Nanobody design against a DUF4252 domain-containing protein

The target is a DUF4252 domain-containing protein from Pedobacter: MRTSLIFALLIGMLFTDDDLKMNELRDLYERAPVSETANLKLNKFLETKQSNNALINGYKGAGTMILANHVFNPITKLSKFNKGKKLIERAIKDEPNNIELRYIRFTIQTNLPGFLGYKGNIKSDKVFLINGLSGLADTDLRDRIVDYLIKPGVCTVDELKKVSLWKNK

The binder starts as this nanobody: DVQLVESGGGLVQPGGSLRLSCVASGFIFEIYGVGWVRQAPGKGLEWVSEIDYEDDATYADSVKGRFAISRDNAKNTLYLQMNRLKPEDTAVYYCARGEGWLGTIKYAGQGTQVTVSS

Structure prediction before any mutation:
Amino acid sequence: MRTSLIFALLIGMLFTDDDLKMNELRDLYERAPVSETANLKLNKFLETKQSNNALINGYKGAGTMILANHVFNPITKLSKFNKGKKLIERAIKDEPNNIELRYIRFTIQTNLPGFLGYKGNIKSDKVFLINGLSGLADTDLRDRIVDYLIKPGVCTVDELKKVSLWKNK
Amino acid sequence: DVQLVESGGGLVQPGGSLRLSCVASGFIFEIYGVGWVRQAPGKGLEWVSEIDYEDDATYADSVKGRFAISRDNAKNTLYLQMNRLKPEDTAVYYCARGEGWLGTIKYAGQGTQVTVSS
Repeated sequence: MRTSLIFALLIGMLFTDDDLKMNELRDLYERAPVSETANLKLNKFLETKQSNNALINGYKGAGTMILANHVFNPITKLSKFNKGKKLIERAIKDEPNNIELRYIRFTIQTNLPGFLGYKGNIKSDKVFLINGLSGLADTDLRDRIVDYLIKPGVCTVDELKKVSLWKNK
Repeated sequence: DVQLVESGGGLVQPGGSLRLSCVASGFIFEIYGVGWVRQAPGKGLEWVSEIDYEDDATYADSVKGRFAISRDNAKNTLYLQMNRLKPEDTAVYYCARGEGWLGTIKYAGQGTQVTVSS
């Protein structure tokens, strides 16, 4: 009894650094559009990572699109946008059922202007996110997805009924 | 506050060279593309060059091969090396940072005058 409790606490302590690293990456991503410090940290972290990880490539693609707002030449903006789009779409092609990649694409596409022509997955990704909440053991990610879905203008009333089951859980 | 301070302008003969500098403050320089725009007498703003946050440089056709843009992120400084200057390069040169999807120049300095004349 006592030995099992001690092992559970030690296991929990051993995994907190990995959770904080993912939590930190997600925090940086969500803050990067409005915080220069978060933007810098996000891009520095991603520069050190290899391109064979679909989730990392999804974040690299999203980071590239956030930074496309930071140049003023229209040709350069389009080039950075297309680079980011390719990274996101390739990552999802490699892991089509990764809910975090769908979350990344959903947050990008809902914030892009329509003239860029990259809003075609909003409805399907939203359905995927809503239906995936019940099976998502990663509570940090689940809470972030819920927090995004309840923002004004994102979900219909019927969709919010489904999402609200997870609010504050 | 965001500040961009240009220097290095002057009077030069055709075929001469000048090096412009722009010292930036009030923002994290290395995550922005920065560049040069110019305004000739009686004309609108003309885009000249940009160097992005990945150090990739682009140029207007009118200056390509003659101008070289560079940056030093440790010094928060942007440079424009201008060679083989022509009378049509006469303008006020502004250091600029854009923001937003429409490519709007949100911040620019006070400008530095470049005059190419015999």

All structures and changes in binding here are computed predictions, and none has been checked by experiment.

1. We begin with G33Q in the binder's CDR1, and computed binding goes down sharply. The glycine makes a backbone-to-backbone hydrogen bond with target H70. With glutamine there, the nanobody has no reliable placement on the target, so we have no new contacts to explain the loss. We stay with the starting design.

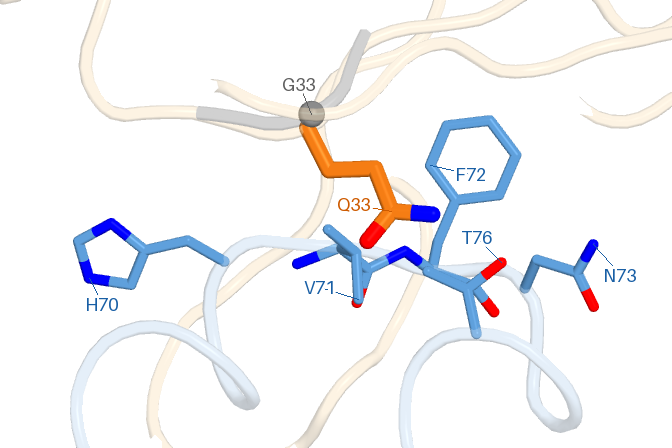
G33Q, laid onto the earlier design's pose, near target H70, V71, F72 and N73, with the old side chain gray, the new one orange and target residues blue. Throughout, dashed lines are the polar contacts of just the one model drawn; the description keeps to bonds found in a majority of the models.

2. Next comes E54N in CDR2, and computed binding goes down. The glutamate forms salt bridges with target K80 and K83, whereas the shorter, neutral asparagine only grazes K80. It probably gives up the charge pairing and gets little in return, so E54 stays.

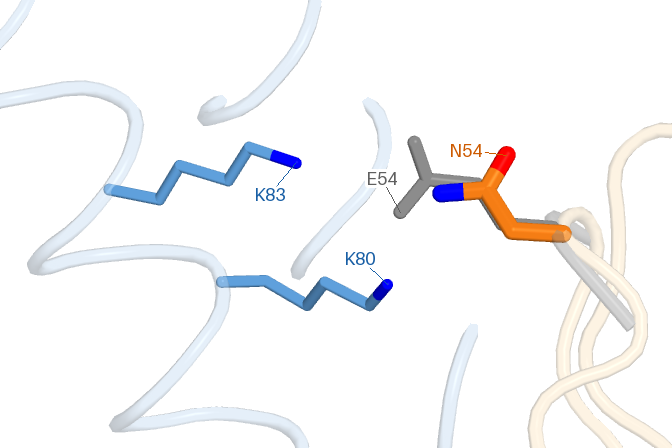
E54N beside target K80 and K83.

3. D52W, also in CDR2, lowers computed binding. The aspartate's salt bridge with target K80 gives way to tryptophan packing against V71, T76 and K80. Nearby, binder Y53 shifts from target V71 and K80 toward N43 and E47, and binder I31 loses its backbone hydrogen bond to target H70. The new packing apparently does not cover these losses, and we drop the mutation.

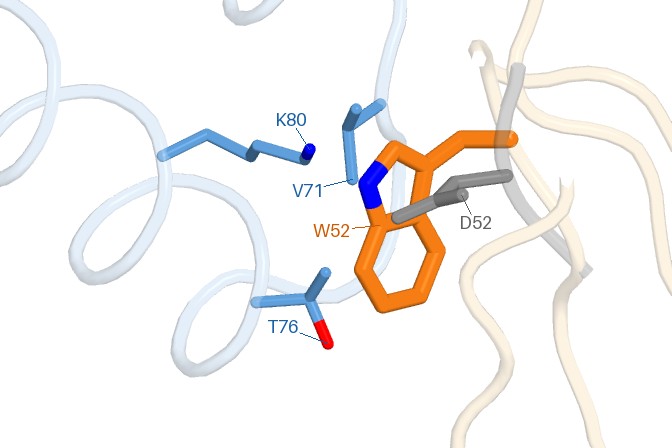
D52W with target V71, T76 and K80.

4. With I28T in CDR1, computed binding goes down. Threonine keeps the isoleucine's backbone hydrogen bond and packing with target E36, and it adds another hydrogen bond to E36 and contact with L40. These contacts do not explain the decline. The starting design remains the best design so far.

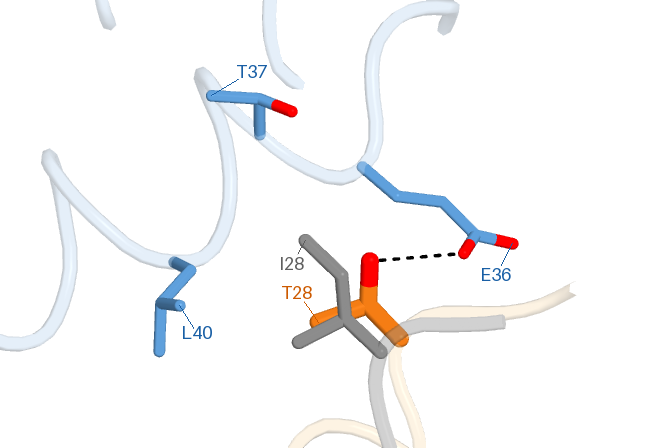
I28T near target E36, T37 and L40.

5. The next step is G100Y, and computed binding falls a long way. The glycine's backbone hydrogen-bonds to target K77 and to the backbone of N69, while the tyrosine variant cannot be placed with confidence. A bulky ring may prevent such a close backbone approach. We keep the glycine.

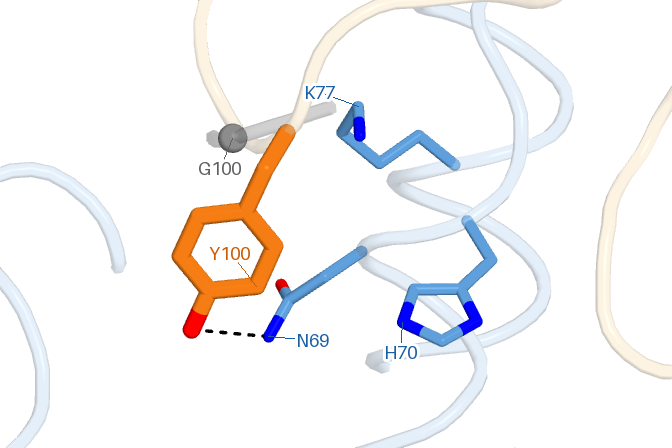
G100Y with target N69, H70 and K77.

6. Back in CDR2 we make E54W, and computed binding goes up sharply. The salt bridges to target K80 and K83 disappear, and tryptophan lies against T64, L67 and K80. Binder Y53 also moves onto target E47, and binder I31 reaches target L67, though similar shifts accompany D52W without a gain. The likelier cause is the broad ring itself, which can cover the leucine and the lysine's hydrocarbon stem as neither glutamate nor asparagine can. We carry E54W forward.

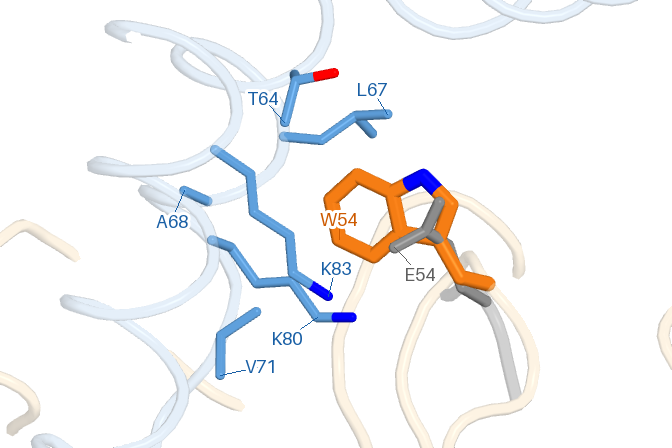
E54W among target T64, L67, K80 and K83.

7. Now we make G33Q with W54 present, and computed binding goes up. The backbone hydrogen bond to target H70 survives, while glutamine packs against V71 and F72 and hydrogen-bonds to the backbone of F72 and N73. It takes over those bonds from binder E50, which now bonds to target N73 in a different way. An amide suits the exposed backbone of a loop, but the contrast with step 1 suggests that it needs W54 to hold the nanobody in place. We keep both mutations.

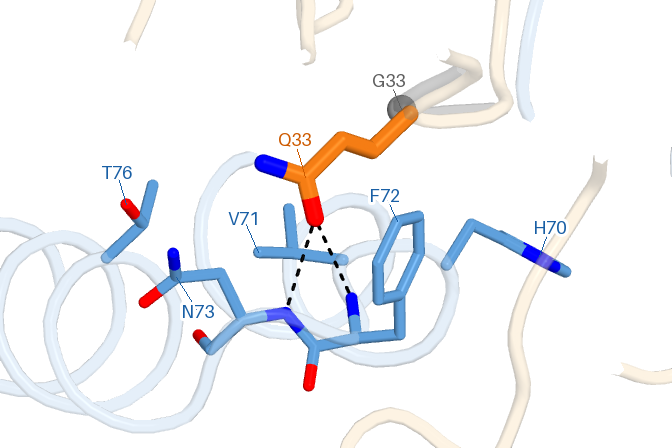
G33Q beside target H70, V71, F72 and N73.

8. L102T raises computed binding. Both the leucine and the smaller, more polar threonine sit at the fringe of the interface and only brush target F72, so their direct contacts leave the gain unexplained. The best design so far now carries G33Q+E54W+L102T.

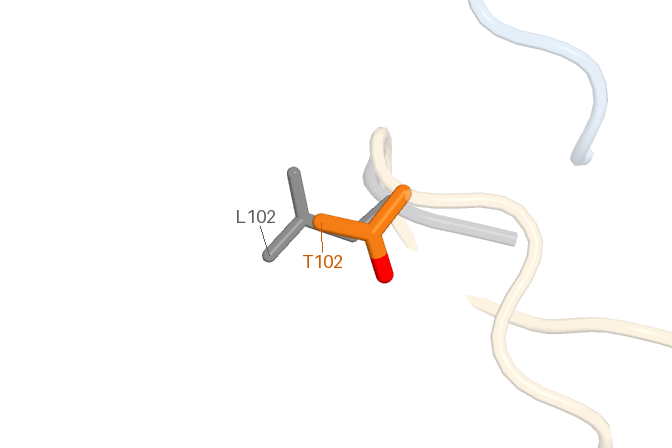
L102T, with no target residue near enough to be drawn.

9. With Y53N in CDR2, computed binding drops steeply. The tyrosine rests against target K44, E47 and L67 and hydrogen-bonds to E47, while the asparagine variant finds no dependable binding position. Asparagine can form hydrogen bonds too, but it probably lacks the reach and surface to span this helical patch. Y53 stays.

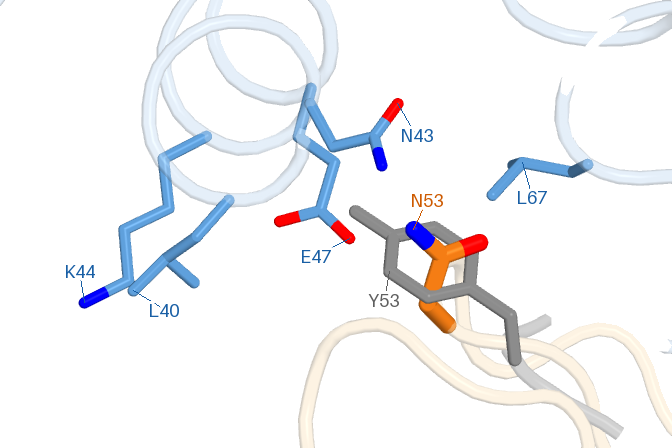
Y53N near target K44, E47 and L67.

10. W54E restores the starting residue, and computed binding goes far down. The packing against target T64, L67 and K80 is lost, the nanobody sits differently, and the glutamate makes no lasting contact, not even its former salt bridges. As in step 1, Q33 fares badly alongside E54, which supports the idea that tryptophan anchors this arrangement. We retain W54.

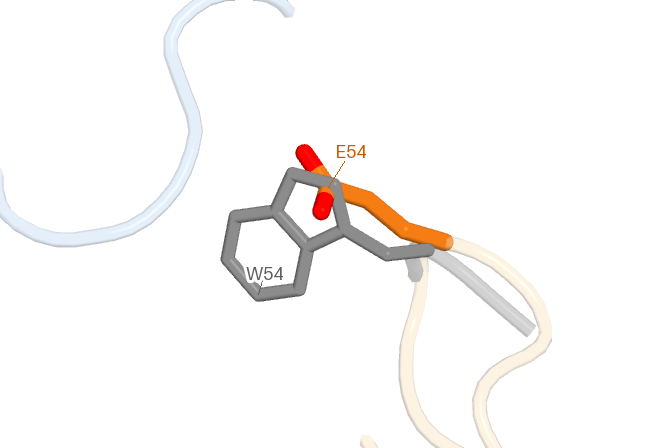
W54E, with the old binder laid onto the new pose and no target residue near enough to be drawn.

11. Next is G98V, and computed binding goes down by a large margin. Valine packs against target F72, which the glycine hardly reaches. However, binder W101 leaves target P74, L78 and F115 and contacts N69 instead. The added bulk seems to buy a local contact at the cost of pulling W101 off a hydrophobic patch, and we keep G98.

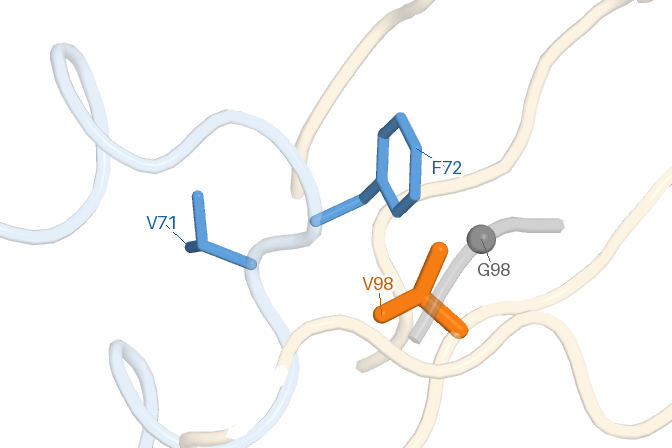
G98V beside target V71 and F72.

12. Y32K in CDR1 brings computed binding down. The tyrosine hydrogen-bonds to target E36 and packs against E36 and H70. Lysine forms a salt bridge with E36 and a hydrogen bond with H70, but it no longer packs against E36, and binder I28 loses its backbone hydrogen bond to that residue. A charge pair appears to be a poor trade for the ring's fit, so Y32 stays.

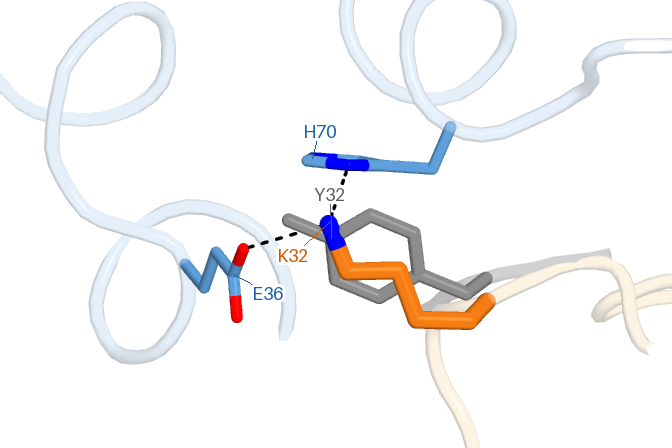
Y32K with target E36 and H70.

13. E30R reverses a charge in CDR1, and computed binding goes down. Both side chains lie against target L40, but only glutamate forms a salt bridge with K44. Replacing that attraction with a positive charge near the lysine is the likely cost. We keep E30.

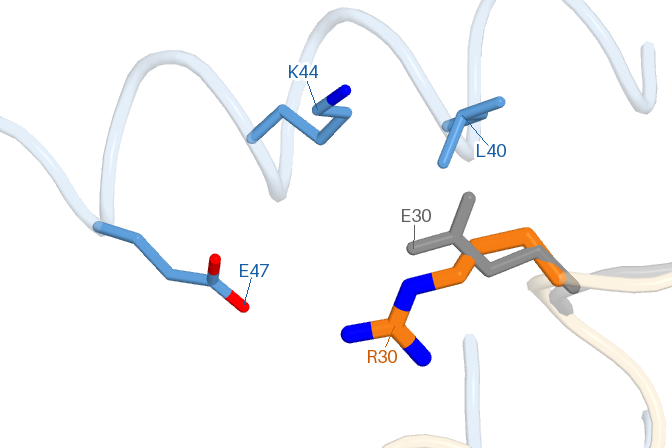
E30R near target L40, K44 and E47.

14. One position along, I31Y sends computed binding sharply down. The isoleucine nestles among target E36, N39, L40, L67 and H70, whereas tyrosine yields no trustworthy model of the complex. The site is probably too tight for the larger ring, and the best design so far stands.

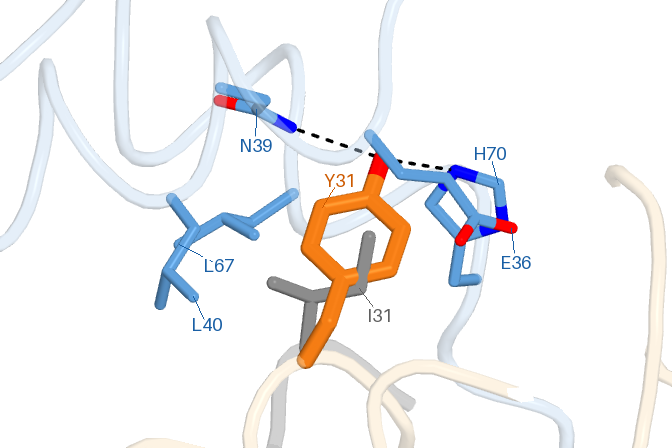
I31Y among target E36, N39, L40, L67 and H70.

15. With Y32H, computed binding is essentially unchanged. Like tyrosine, histidine hydrogen-bonds to target E36 and packs against E36 and H70. Taken with the lysine result, this suggests that the position suits a flat ring able to donate a hydrogen bond. With no clear gain, we stay with tyrosine.

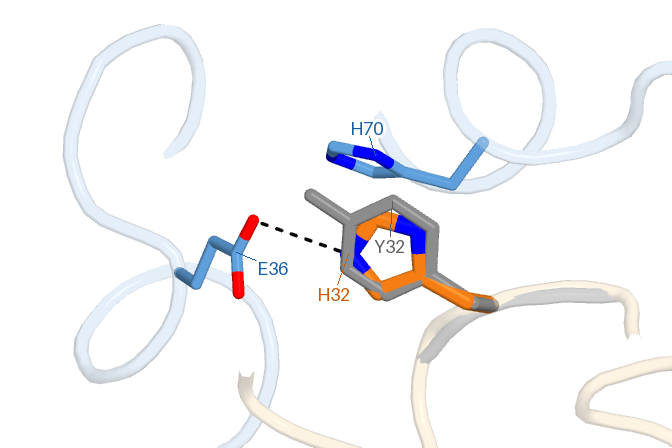
Y32H with target E36 and H70.

16. E50L in CDR2 makes computed binding fall steeply. The glutamate packs against target F72 and hydrogen-bonds to N73, while the leucine variant has no convincing placement. Leucine could in principle suit the phenylalanine, but its side chain cannot hydrogen-bond, so the polar link to this loop may be what matters. E50 stays.

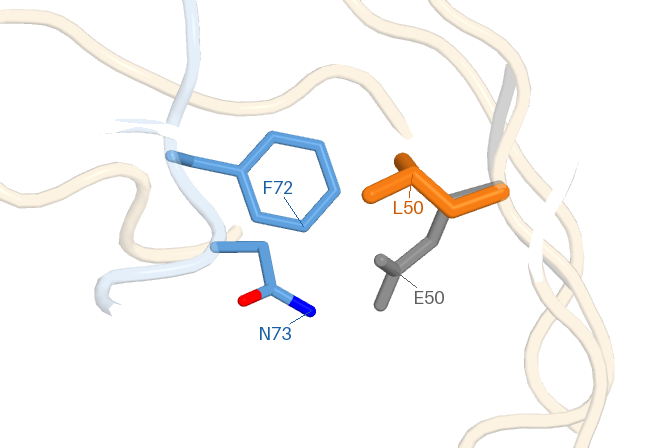
E50L, laid onto the earlier design's pose, beside target F72 and N73.

The best design overall carries G33Q+E54W+L102T, with a confidently predicted interface and computed binding far above that of the start: DVQLVESGGGLVQPGGSLRLSCVASGFIFEIYQVGWVRQAPGKGLEWVSEIDYWDDATYADSVKGRFAISRDNAKNTLYLQMNRLKPEDTAVYYCARGEGWTGTIKYAGQGTQVTVSS

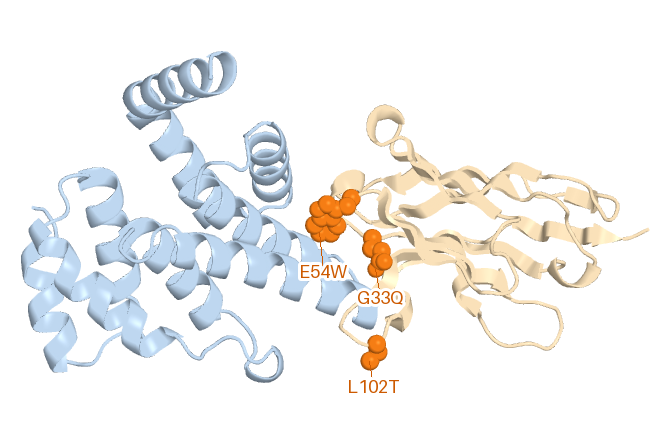
The whole final complex, with the target pale blue, the binder pale orange and the side chains that differ from the start as orange spheres.

So what does this target want from a binder? Along its helices, the predictions favor large aromatic side chains in CDR2: W54 against target T64, L67 and K80, and binder Y53 against target K44, E47 and L67. At the target's loop from V71 to N73, they favor side chains that both pack and hydrogen-bond, namely binder E50 and, provided W54 is present, Q33. Near target E36 and H70, they favor isoleucine at binder positions 28 and 31 and a hydrogen-bonding ring, tyrosine or histidine, at 32.

The predictions also favor keeping binder E30 and D52 acidic, opposite target K44 and K80, and they prefer threonine to leucine at binder position 102 for reasons that remain unclear. Binder W101 covers the hydrophobic patch around target L78 and F115, although no step mutates it directly. The changes to avoid are added bulk at binder positions 31, 98 and 100, small or acidic replacements for the rings at 53 and 54, and leucine at 50. An extra contact alone does not assure better computed binding, especially when it displaces a neighbor.